# Reading an Antibody Interface on an Acyl Carrier Protein, Mutation by Mutation

Let's begin with the surface. The target is an acyl carrier protein from Novosphingobium sp. B1, one of a family of small proteins that carry growing acyl chains. The binder, an antibody Fv, covers a patch of helices and loops where greasy side chains, including a tryptophan and methionines, sit among many acids. Every structure here is a computed model, and every verdict on binding is a prediction drawn from scoring the modelled interface, not a measurement.

The target sequence: MTLPDYITRYLRNPLICPRQDRITDPLATWSDLGMHDGARDLARWEIAMLIEDETGCPMIADDVIEKWETLADVAEAAMWFEGVVV

The starting antibody, heavy chain then light chain: VH: EVQLVESGGGVVQPGRSLRLSCAASGFTFSGYSMHWVRQAPGKGPEWVAVIRYDGSEKHSADSVKGRFTISRDNSFNTLYLQMNSLGPEDTAVYYCARSRGGSIKYLPLIRFDFWGQGTLVTVSS VL: QSVLTQPPSVSGAPGQRVTISCTGSSSNIGGENYIHWYQQLPGRAPKLLIFDYSRRHSGVPDRFSGSKSGTSASLAITGLQTEDEAYYYCQSADTSLNALVFGGGTKVTVL

Here is the predicted structure of the unmutated complex.
């Protein structure tokens, strides 16, 4: 399961994601990426907005976003909201 | 094309009230949180208030709390600012601006990707 | 005085590099808050230029770049052009004020 390009471009900013070497690991957590407390929340919310903008889906519920712990969780969410569009 | 058009500005005496409107078009208004941001002559912008995309949550700067009320009507794609007890310090160009996210928990990431052209409010005796 | 401090003006000749500082505190730039930059041409509304510290908004040339260190942020313009003459504002949030906060603005003059 791979991250969409628009999410990868966001994470490729070292000011946002200090552990650039971990971006290709689907099991990496926010902490594994070098994101601490508030930075995790910023990343979840920004990624949610990127998915909403890219897919046109309704605003993603807070309790859904708060469950995202790994990059695999994010990739799965993005696939779900893009729908099964080839 | 995204448009935000503010109206309702003018010259008023101190202590009076004024209501601003912002007409939105070219985007799904109910999908965006909306803000008022003001800019006094020769100064930087000052954030005034936010209202969530569905109207369920509002938050205002301390400088206007209790005096200004932000509201929206998603049926008419219109944002409002009710300004009471106006003083000279409220003289500014008032912009409406859009963002994603609108609750206080989103404030750390908020940016304004589109601004209207503004409406001038002058409070003078 | 604005919560975020910017120099009131900077100037450069065409083709030169200018930088604009934005200095805050631990409750804003030094905390977990993104930093954004706006360009305001004379008589116009601000336009988003740089967001999330260093990401360029759609259509912004790569000669504009943003950075952050500690409680300060910086906007750099390389290859300065006459159309870059404008006011530039930094923006973040402040956790102690529970509000969005802006710099006072920097006028860029092209000589």
């Amino acid at each position: 399961m791979t991250l969409p390009d628009y999410i990868t471009r966001y994470l490729r900013n070292p000011l946002i994601c200090p552990r650039q070497d971990r971006i290709t690991d689907p099991l990496a957590t926010w902490s594994d990426l070098g994101m601490h407390d508030g930075a995790r929340d910023l990343a979840r919310w920004e990624i949610a907005m990127l998915i909403e903008d890219e897919t046109g889906c309704p605003m993603i519920a807070d309790d859904v976003i708060e469950k995202w712990e790994t990059l695999a969780d994010v990739a799965e969410a993005a696939m779900w909201f893009e729908g099964v569009v080839v | 094309e995204v448009q935000l058009v503010e109206s309702g500005g003018g010259v008023v005496q101190p202590g009076r009230s004024l209501r601003l409107s912002c007409a939105a078009s070219g985007f799904t208004f109910s999908g965006y949180s909306m803000h008022w941001v003001r800019q006094a002559p020769g100064k930087g912008p000052e954030w005034v208030a936010v209202i969530r995309y569905d109207g369920s949550e509002k938050h205002s700067a301390d400088s206007v709390k209790g005096r200004f009320t932000i509201s929206r009507d998603n049926s008419f794609n219109t944002l409002y600012l009710q300004m009471n007890s106006l003083g000279p310090e409220d003289t500014a160009v008032y912009y409406c601006a859009r963002s994603r996210g609108g609750s206080i928990k989103y404030l750390p990431l908020i940016r304004f990707d589109f601004w209207g052209q503004g409406t001038l409010v002058t409070v003078s005796s | 005085q604005s919560v975020l401090t910017q120099p009131p003006s900077v100037s450069g000749a065409p083709g030169q590099r200018v930088t604009i500082s934005c200095t805050g505190s631990s409750s804003n730039i030094g905390g977990e808050n993104y930093i954004h930059w706006y360009q305001q041409l004379p008589g116009r509304a601000p336009k988003l230029l740089i967001f999330d510290y260093s990401r360029r908004h759609s259509g912004v040339p790569d000669r504009f770049s943003g950075s952050k260190s500690g409680t300060s942020a910086s906007l750099a313009i390389t290859g300065l052009q006459t159309e870059d003459e404008a006011y530039y504002y930094c923006q973040s949030a402040d956790t102690s004020l529970n509000a969005l906060v802006f710099g006072g603005g920097t006028k860029v003059t092209v000589l």

Antibody residues are numbered sequentially along each chain. At the start, the heavy-chain CDR-H3 loop does much of the work. Its Leu109 packs against target Leu42, Trp45 and Met49, while Arg100, Lys105 and Arg111 form salt bridges with target Asp53, Asp62 and Glu46. On the light chain, Tyr34 and Tyr53 cover target Tyr10, Leu15 and Ile16. This is our first running best. For each mutation, try to guess the outcome before reading on.

## Trial 1: heavy-chain Tyr106→His/Pro108→Tyr, light-chain Glu32→Ala

This triple ranks far lower, and the running best stays. Before the change, heavy-chain Tyr106 packs on target Trp45 and hydrogen-bonds to Asp62, Pro108 just grazes Leu42, and light-chain Glu32 lies against Gly38 and Ala39. The model finds no reliable placement for the variant, so the contacts can't tell us which mutation hurts.

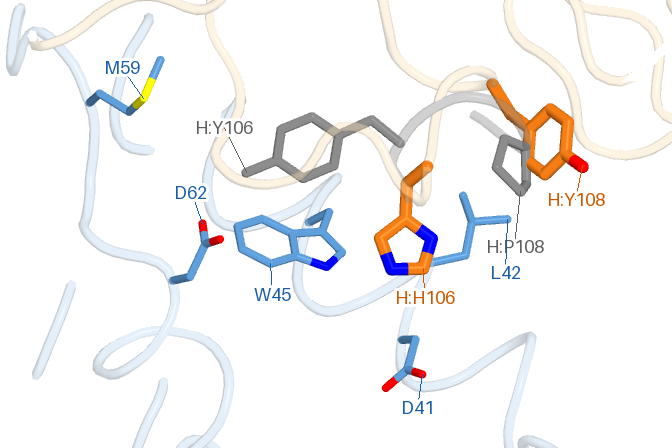
Close-up of heavy-chain Tyr106→His/Pro108→Tyr, with old side chains gray, new ones orange, and target Asp41, Leu42, Trp45, Met59 and Asp62 blue. Throughout, dashed lines are the polar contacts of just the one model drawn; a bond that most other predictions lack is treated as absent in the text.

## Trial 2: heavy-chain Gly101→Glu

On its own, this mutation is predicted to bind worse, so we keep the running best. Gly101, in CDR-H3, lightly touches target Met49 and Met59; Glu101 makes equally slight contact with Trp45 and Met49. The likely problem is charge: an acid is being added opposite a surface already rich in acids.

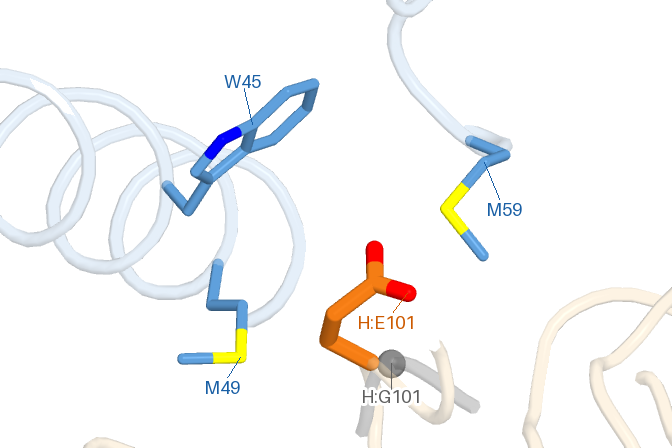
Close-up of heavy-chain Gly101→Glu with target Trp45, Met49 and Met59.

## Trial 3: heavy-chain Arg100→Phe/Leu109→Arg, light-chain Glu32→Gln

Predicted affinity is far lower here, and nothing is carried forward. Phe100 gives up Arg100's salt bridge with target Asp53 and packs on Gly38, Asp41 and Trp45 instead. Arg109 gains salt bridges with Glu52 and Asp62 but loses Leu109's packing on Leu42 and Met49. Light-chain Gln32 moves to Pro58. The whole binder sits differently, so the new salt bridges evidently don't compensate, and no single mutation can be blamed.

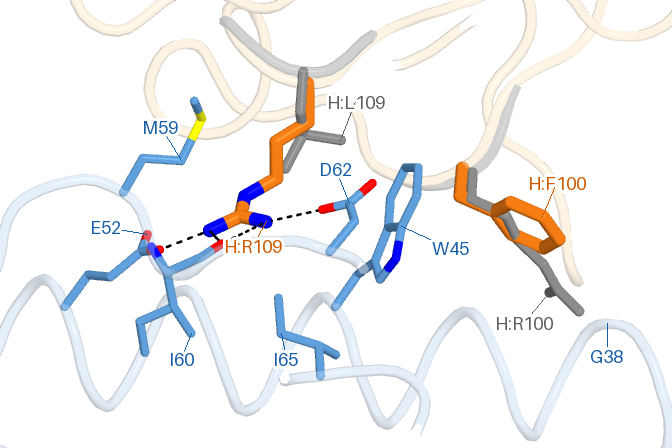
Close-up of heavy-chain Arg100→Phe/Leu109→Arg, the old binder laid onto the new pose, with target Gly38, Trp45, Glu52, Met59, Ile60, Asp62 and Ile65.

## Trial 4: heavy-chain Arg111→Leu

A single mutation, and it ranks far lower; the running best holds. Arg111 forms a salt bridge with target Glu46. Leu111 has no charge to offer, and in a changed pose it only brushes Met49 and Met59. Losing that charge pairing is a plausible reason for the drop.

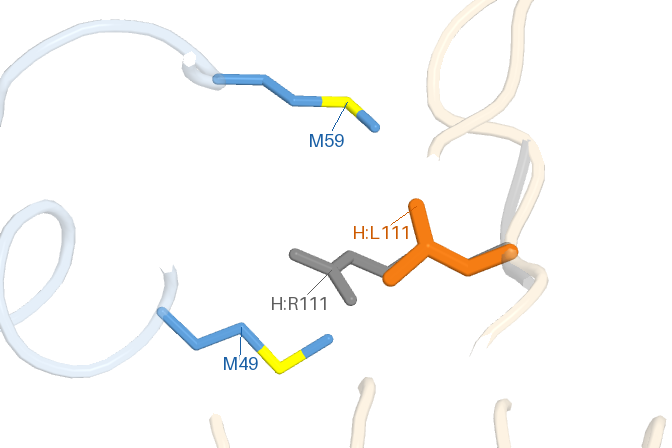
Close-up of heavy-chain Arg111→Leu, the old binder laid onto the new pose, with target Met49 and Met59.

## Trial 5: heavy-chain Asp54→Ser/Lys58→Glu, light-chain Glu32→Gly

The prediction is much worse binding, and the running best is unchanged. Neither heavy-chain position, both in CDR-H2, holds a steady target contact before or after. Light-chain Gly32 loses the packing on Gly38 and Ala39, while heavy-chain Arg52 gains a salt bridge with target Asp62. These contacts don't account for so large a drop.

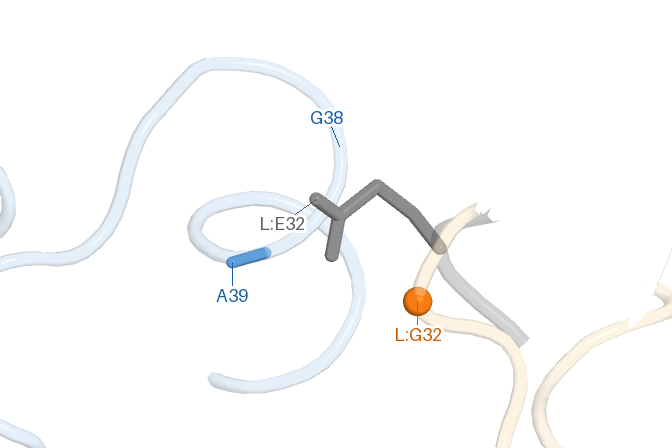
Close-up of light-chain Glu32→Gly with target Gly38 and Ala39.

## Trial 6: light-chain Tyr53→Thr

This one is predicted to bind far worse, and the running best remains. Tyr53, in CDR-L2, packs on target Leu15 and Ile16. With threonine there, the model no longer places the binder reliably. Threonine is much smaller and lacks the aromatic ring, so it probably covers those greasy residues poorly.

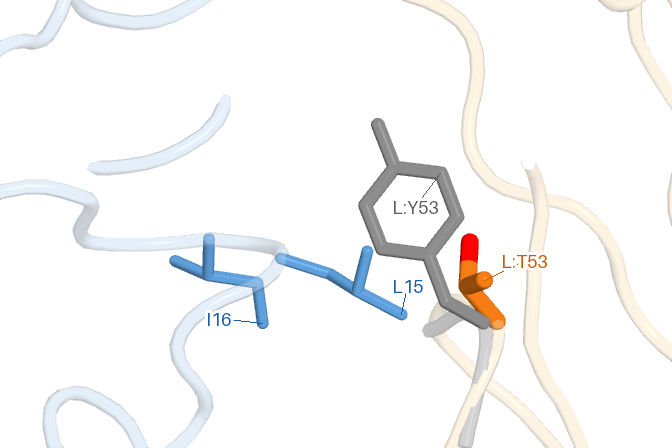
Close-up of light-chain Tyr53→Thr, the variant laid onto the earlier design's pose, with target Leu15 and Ile16.

## Trial 7: heavy-chain Lys105→Leu/Pro108→Trp, light-chain Asn33→Val

Again the variant ranks far lower, and we stay where we were. Lys105 packs on target Trp45 and pairs with Asp62, a salt bridge leucine cannot make. Pro108 and light-chain Asn33 each have only a glancing contact with Leu42. No dependable pose emerges, and the three mutations can't be separated.

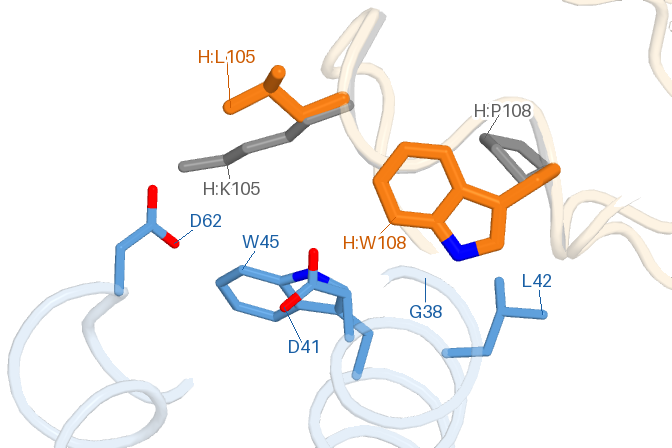
Close-up of heavy-chain Lys105→Leu/Pro108→Trp, the variant laid onto the earlier design's pose, with target Gly38, Asp41, Leu42, Trp45 and Asp62.

## Trial 8: light-chain Tyr34→Leu

Predicted affinity falls a long way with this lone mutation, which is not kept. Tyr34, in CDR-L1, hydrogen-bonds to target Tyr10 and packs on Tyr10 and Leu42. The leucine variant has no trustworthy pose. Leucine's side chain cannot hydrogen-bond, which may be part of the cost.

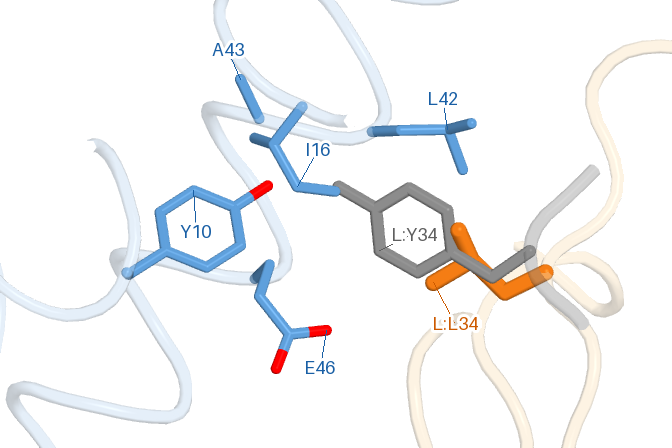
Close-up of light-chain Tyr34→Leu with target Tyr10, Ile16, Leu42, Ala43 and Glu46.

## Trial 9: heavy-chain Pro108→Tyr/Leu109→His, light-chain Arg55→Phe

This set is predicted to bind worse, and the running best survives. Tyr108 gains packing on target Asp41 and Leu42, and Phe55 packs on Tyr10, Asn13 and Ile16. Against that, His109 keeps only Trp45 of Leu109's three partners, and Phe55 loses Arg55's salt bridge with Glu46. Those losses may outweigh the added aromatic packing, though the mutations come as a group.

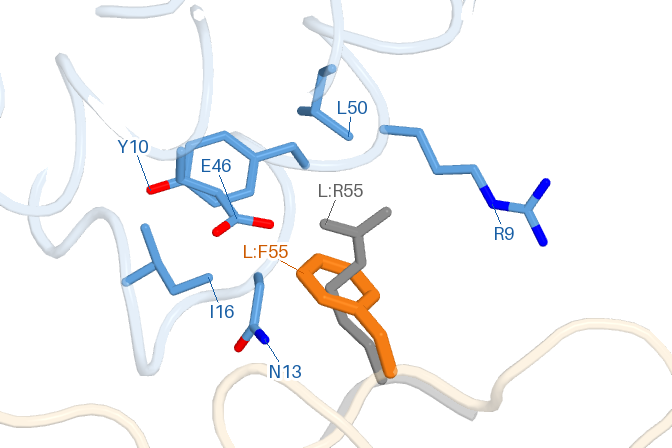
Close-up of light-chain Arg55→Phe with target Arg9, Tyr10, Asn13, Ile16, Glu46 and Leu50.

## Trial 10: heavy-chain Gly101→Arg, light-chain Glu32→Asp/Ser54→Asn

Now the variant ranks higher, and all three mutations go forward as the new running best. Arg101 packs on target Met49 and forms salt bridges with Glu52 and Asp62. Asp32 leaves Gly38 and Ala39 for a hydrogen bond to His36, and Asn54 keeps Ser54's hydrogen bond to Asn13. A positive charge facing acids is a sensible explanation, but the trial doesn't isolate it.

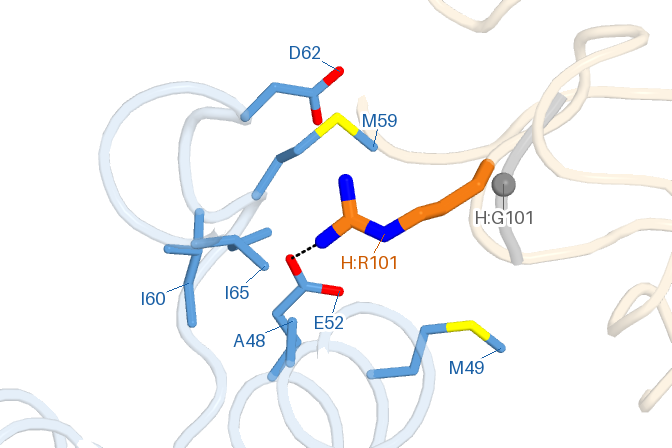
Close-up of heavy-chain Gly101→Arg with target Ala48, Met49, Glu52, Met59, Ile60, Asp62 and Ile65.

## Trial 11: heavy-chain Arg100→Val/Tyr106→Lys, light-chain Asp32→Pro

Measured against that new running best, this triple is predicted to bind worse and is dropped. Val100 still packs on target Met49 but loses the salt bridge with Asp53 and the hydrogen bond to the backbone of Pro58. Lys106 stays on Trp45 without the hydrogen bond to Asp62. Pro32 trades His36 for Gly38. The lost polar contacts may matter, but we can't apportion the blame.

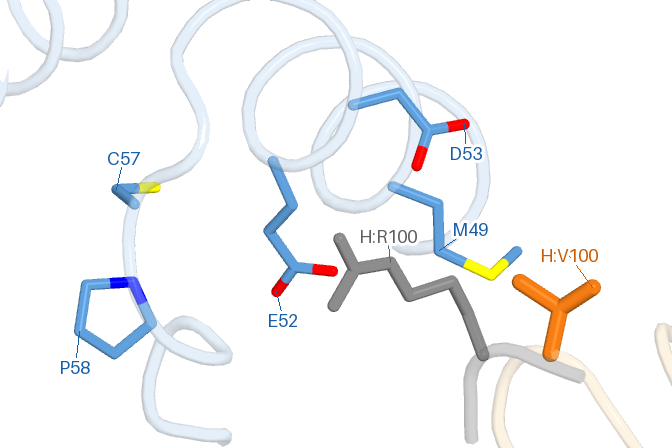
Close-up of heavy-chain Arg100→Val with target Met49, Glu52, Asp53, Cys57 and Pro58.

## Trial 12: light-chain Asp32→Gly

Predicted affinity is about the same, so the running best keeps its Asp32. The aspartate's hydrogen bond to target His36 disappears, and Gly32 merely skims Leu42. That suggests the His36 contact contributes little in this model.

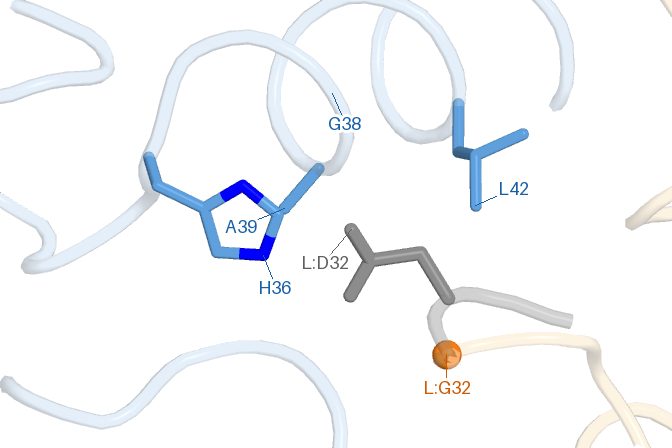
Close-up of light-chain Asp32→Gly with target His36, Gly38, Ala39 and Leu42.

## Trial 13: heavy-chain Leu109→Gln, light-chain Tyr34→Leu/Tyr53→Leu

This combination ranks far lower and goes no further. Gln109 keeps target Leu42 but loses Trp45 and Met49. Leu34 swaps Tyr10 for Leu15 and Ile16, and Leu53 retains only Leu15. The pose shifts, and heavy-chain Arg101 loses its salt bridge with Asp62. Less greasy and aromatic cover is a likely factor, shared among the three.

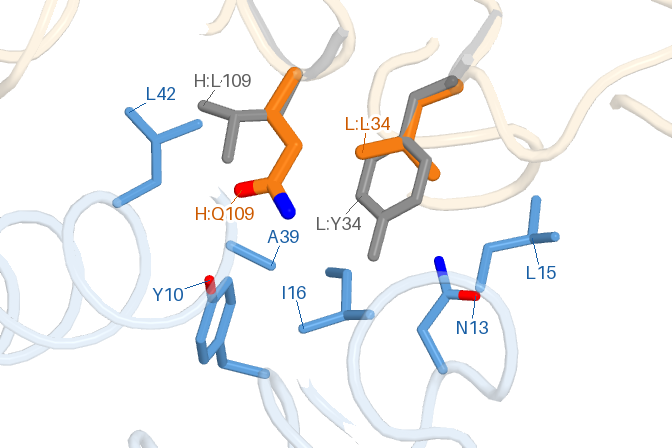
Close-up of heavy-chain Leu109→Gln and light-chain Tyr34→Leu, the old binder laid onto the new pose, with target Tyr10, Asn13, Leu15, Ile16, Ala39 and Leu42.

## Trial 14: heavy-chain Arg101→His, light-chain Tyr34→His/Tyr53→Gln

The model expects far weaker binding, and the running best stands. At stake are Arg101's salt bridges with target Glu52 and Asp62, Tyr34's contacts with Tyr10, and Tyr53's packing on Leu15 and Ile16. The variant's pose is too uncertain to show which of these fails.

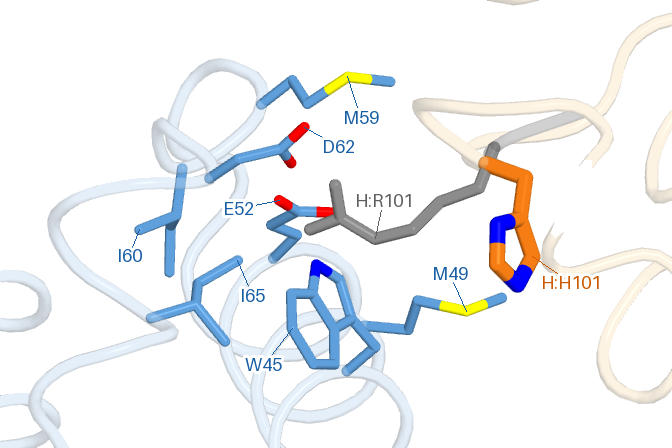
Close-up of heavy-chain Arg101→His with target Trp45, Met49, Glu52, Met59, Ile60, Asp62 and Ile65.

## Trial 15: heavy-chain Arg100→Asn

Here is position 100 tested alone, and the variant ranks far lower, so Arg100 stays. It packs on target Met49 and Glu52, pairs with Asp53, and hydrogen-bonds to the backbone of Pro58. Asparagine is shorter and uncharged, so it cannot replace the salt bridge; the model finds no secure pose with it.

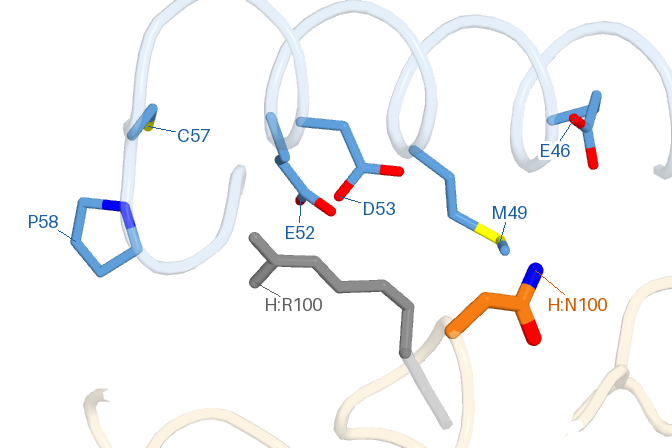
Close-up of heavy-chain Arg100→Asn, the variant laid onto the earlier design's pose, with target Glu46, Met49, Glu52, Asp53, Cys57 and Pro58.

## Trial 16: heavy-chain Tyr53→Lys, light-chain Asp52→Leu/Tyr53→Ile

Predicted binding is far worse, and none of the three is kept. Heavy-chain Lys53 still packs on target Met59. Leu52 removes an acid sitting near Glu46, yet the backbone hydrogen bond to Asn13 is gone. Light-chain Ile53 hardly reaches Leu15 and loses Ile16. Weaker cover from that isoleucine is one plausible contributor.

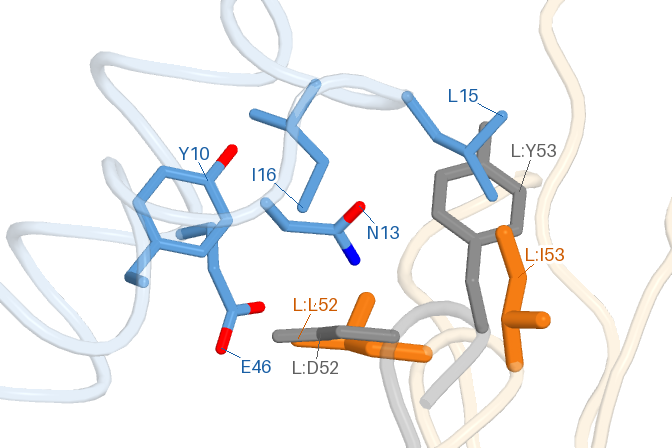
Close-up of light-chain Asp52→Leu/Tyr53→Ile with target Tyr10, Asn13, Leu15, Ile16 and Glu46.

## Trial 17: heavy-chain Tyr106→Gln

This single mutation is predicted to bind better, and Gln106 joins the running best. Yet the listed partners are identical: like Tyr106, Gln106 packs on target Trp45 and hydrogen-bonds to Asp62. The contacts show that glutamine can stand in for tyrosine, but not why it ranks higher.

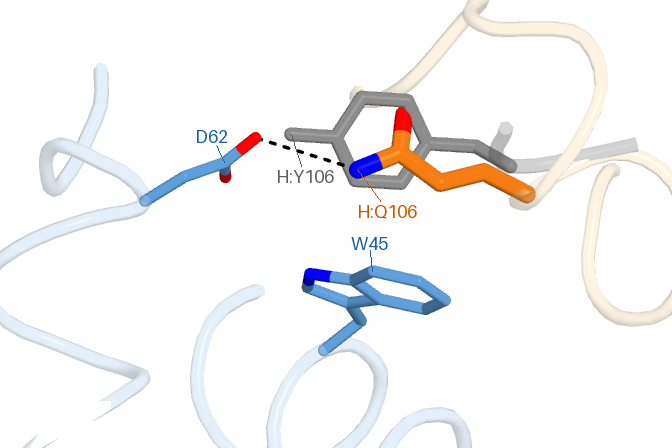
Close-up of heavy-chain Tyr106→Gln with target Trp45 and Asp62.

## Trial 18: heavy-chain Gly31→Asn/Asp113→Tyr, light-chain Tyr34→Arg

The triple ranks higher and becomes the running best. Arg34 keeps the hydrogen bond to target Tyr10, packs on Ile16 and adds a salt bridge with Glu46. Asn31 makes only slight contact, around Gly56 to Pro58. Tyr113 has no steady contact, but it removes an acid that sat near target Asp53. Both charge changes suit an acidic surface, though their shares of the gain remain unknown.

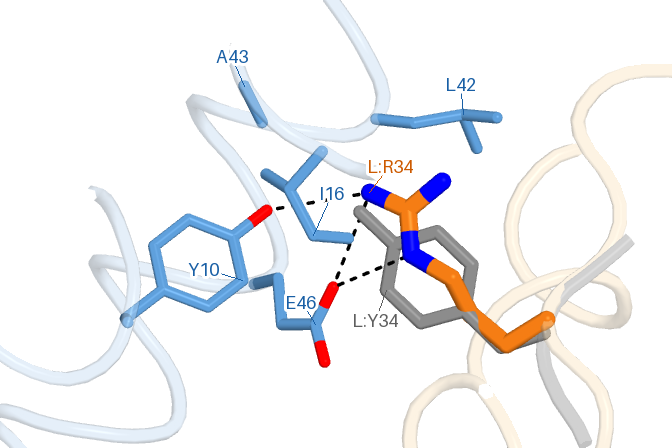
Close-up of light-chain Tyr34→Arg with target Tyr10, Ile16, Leu42, Ala43 and Glu46.

## Where the design ends up

The last running best is the overall best, and it is predicted to bind far better than the starting antibody. It carries heavy-chain Asn31, Arg101, Gln106 and Tyr113, and light-chain Asp32, Arg34 and Asn54.

The final antibody, heavy chain then light chain: VH: EVQLVESGGGVVQPGRSLRLSCAASGFTFSNYSMHWVRQAPGKGPEWVAVIRYDGSEKHSADSVKGRFTISRDNSFNTLYLQMNSLGPEDTAVYYCARSRRGSIKQLPLIRFYFWGQGTLVTVSS VL: QSVLTQPPSVSGAPGQRVTISCTGSSSNIGGDNRIHWYQQLPGRAPKLLIFDYNRRHSGVPDRFSGSKSGTSASLAITGLQTEDEAYYYCQSADTSLNALVFGGGTKVTVL

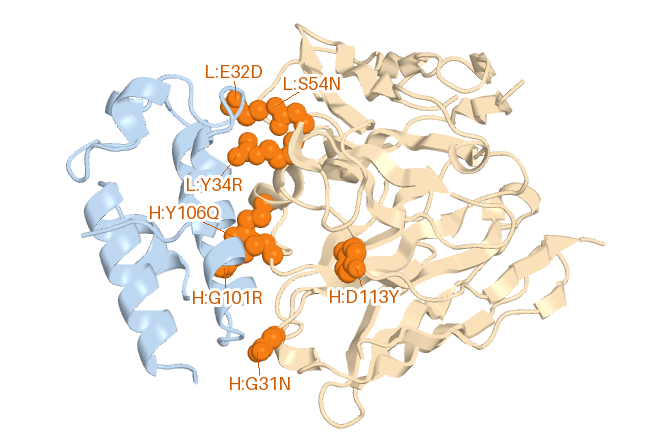
The whole final complex, with the target pale blue, the binder pale orange, and the side chains that differ from the start as orange spheres.

## What this target wants from a binder

The predictions favor positive charge where the heavy chain meets the target's acids. Arg100 and Arg111 have the clearest support, since replacing either one alone costs a great deal. At heavy-chain 101, glutamate alone does worse, while arginine arrives in a winning group and ends up pairing with target Glu52 and Asp62.

Between those charges, the binder needs greasy cover. Heavy-chain Leu109 packs on target Leu42, Trp45 and Met49, and every group that replaces it ranks lower, though never in isolation. Beside it, position 106 favors a neutral polar glutamine against Trp45.

On the light chain, Tyr53 looks like the aromatic to keep over Leu15 and Ile16: threonine alone fares far worse, and leucine, glutamine and isoleucine all appear in losing groups. Position 34 wants a side chain that can reach Tyr10 with a hydrogen bond. Tyrosine does this, and arginine can also pair with Glu46, but leucine fares badly. Position 32 is more forgiving, at least between aspartate and glycine.

What to avoid, then, is adding acids opposite the acidic patch, trading the key arginines for uncharged side chains, or shrinking the aromatic at light-chain 53. These are the model's preferences, and only experiments can show whether the antibody binds.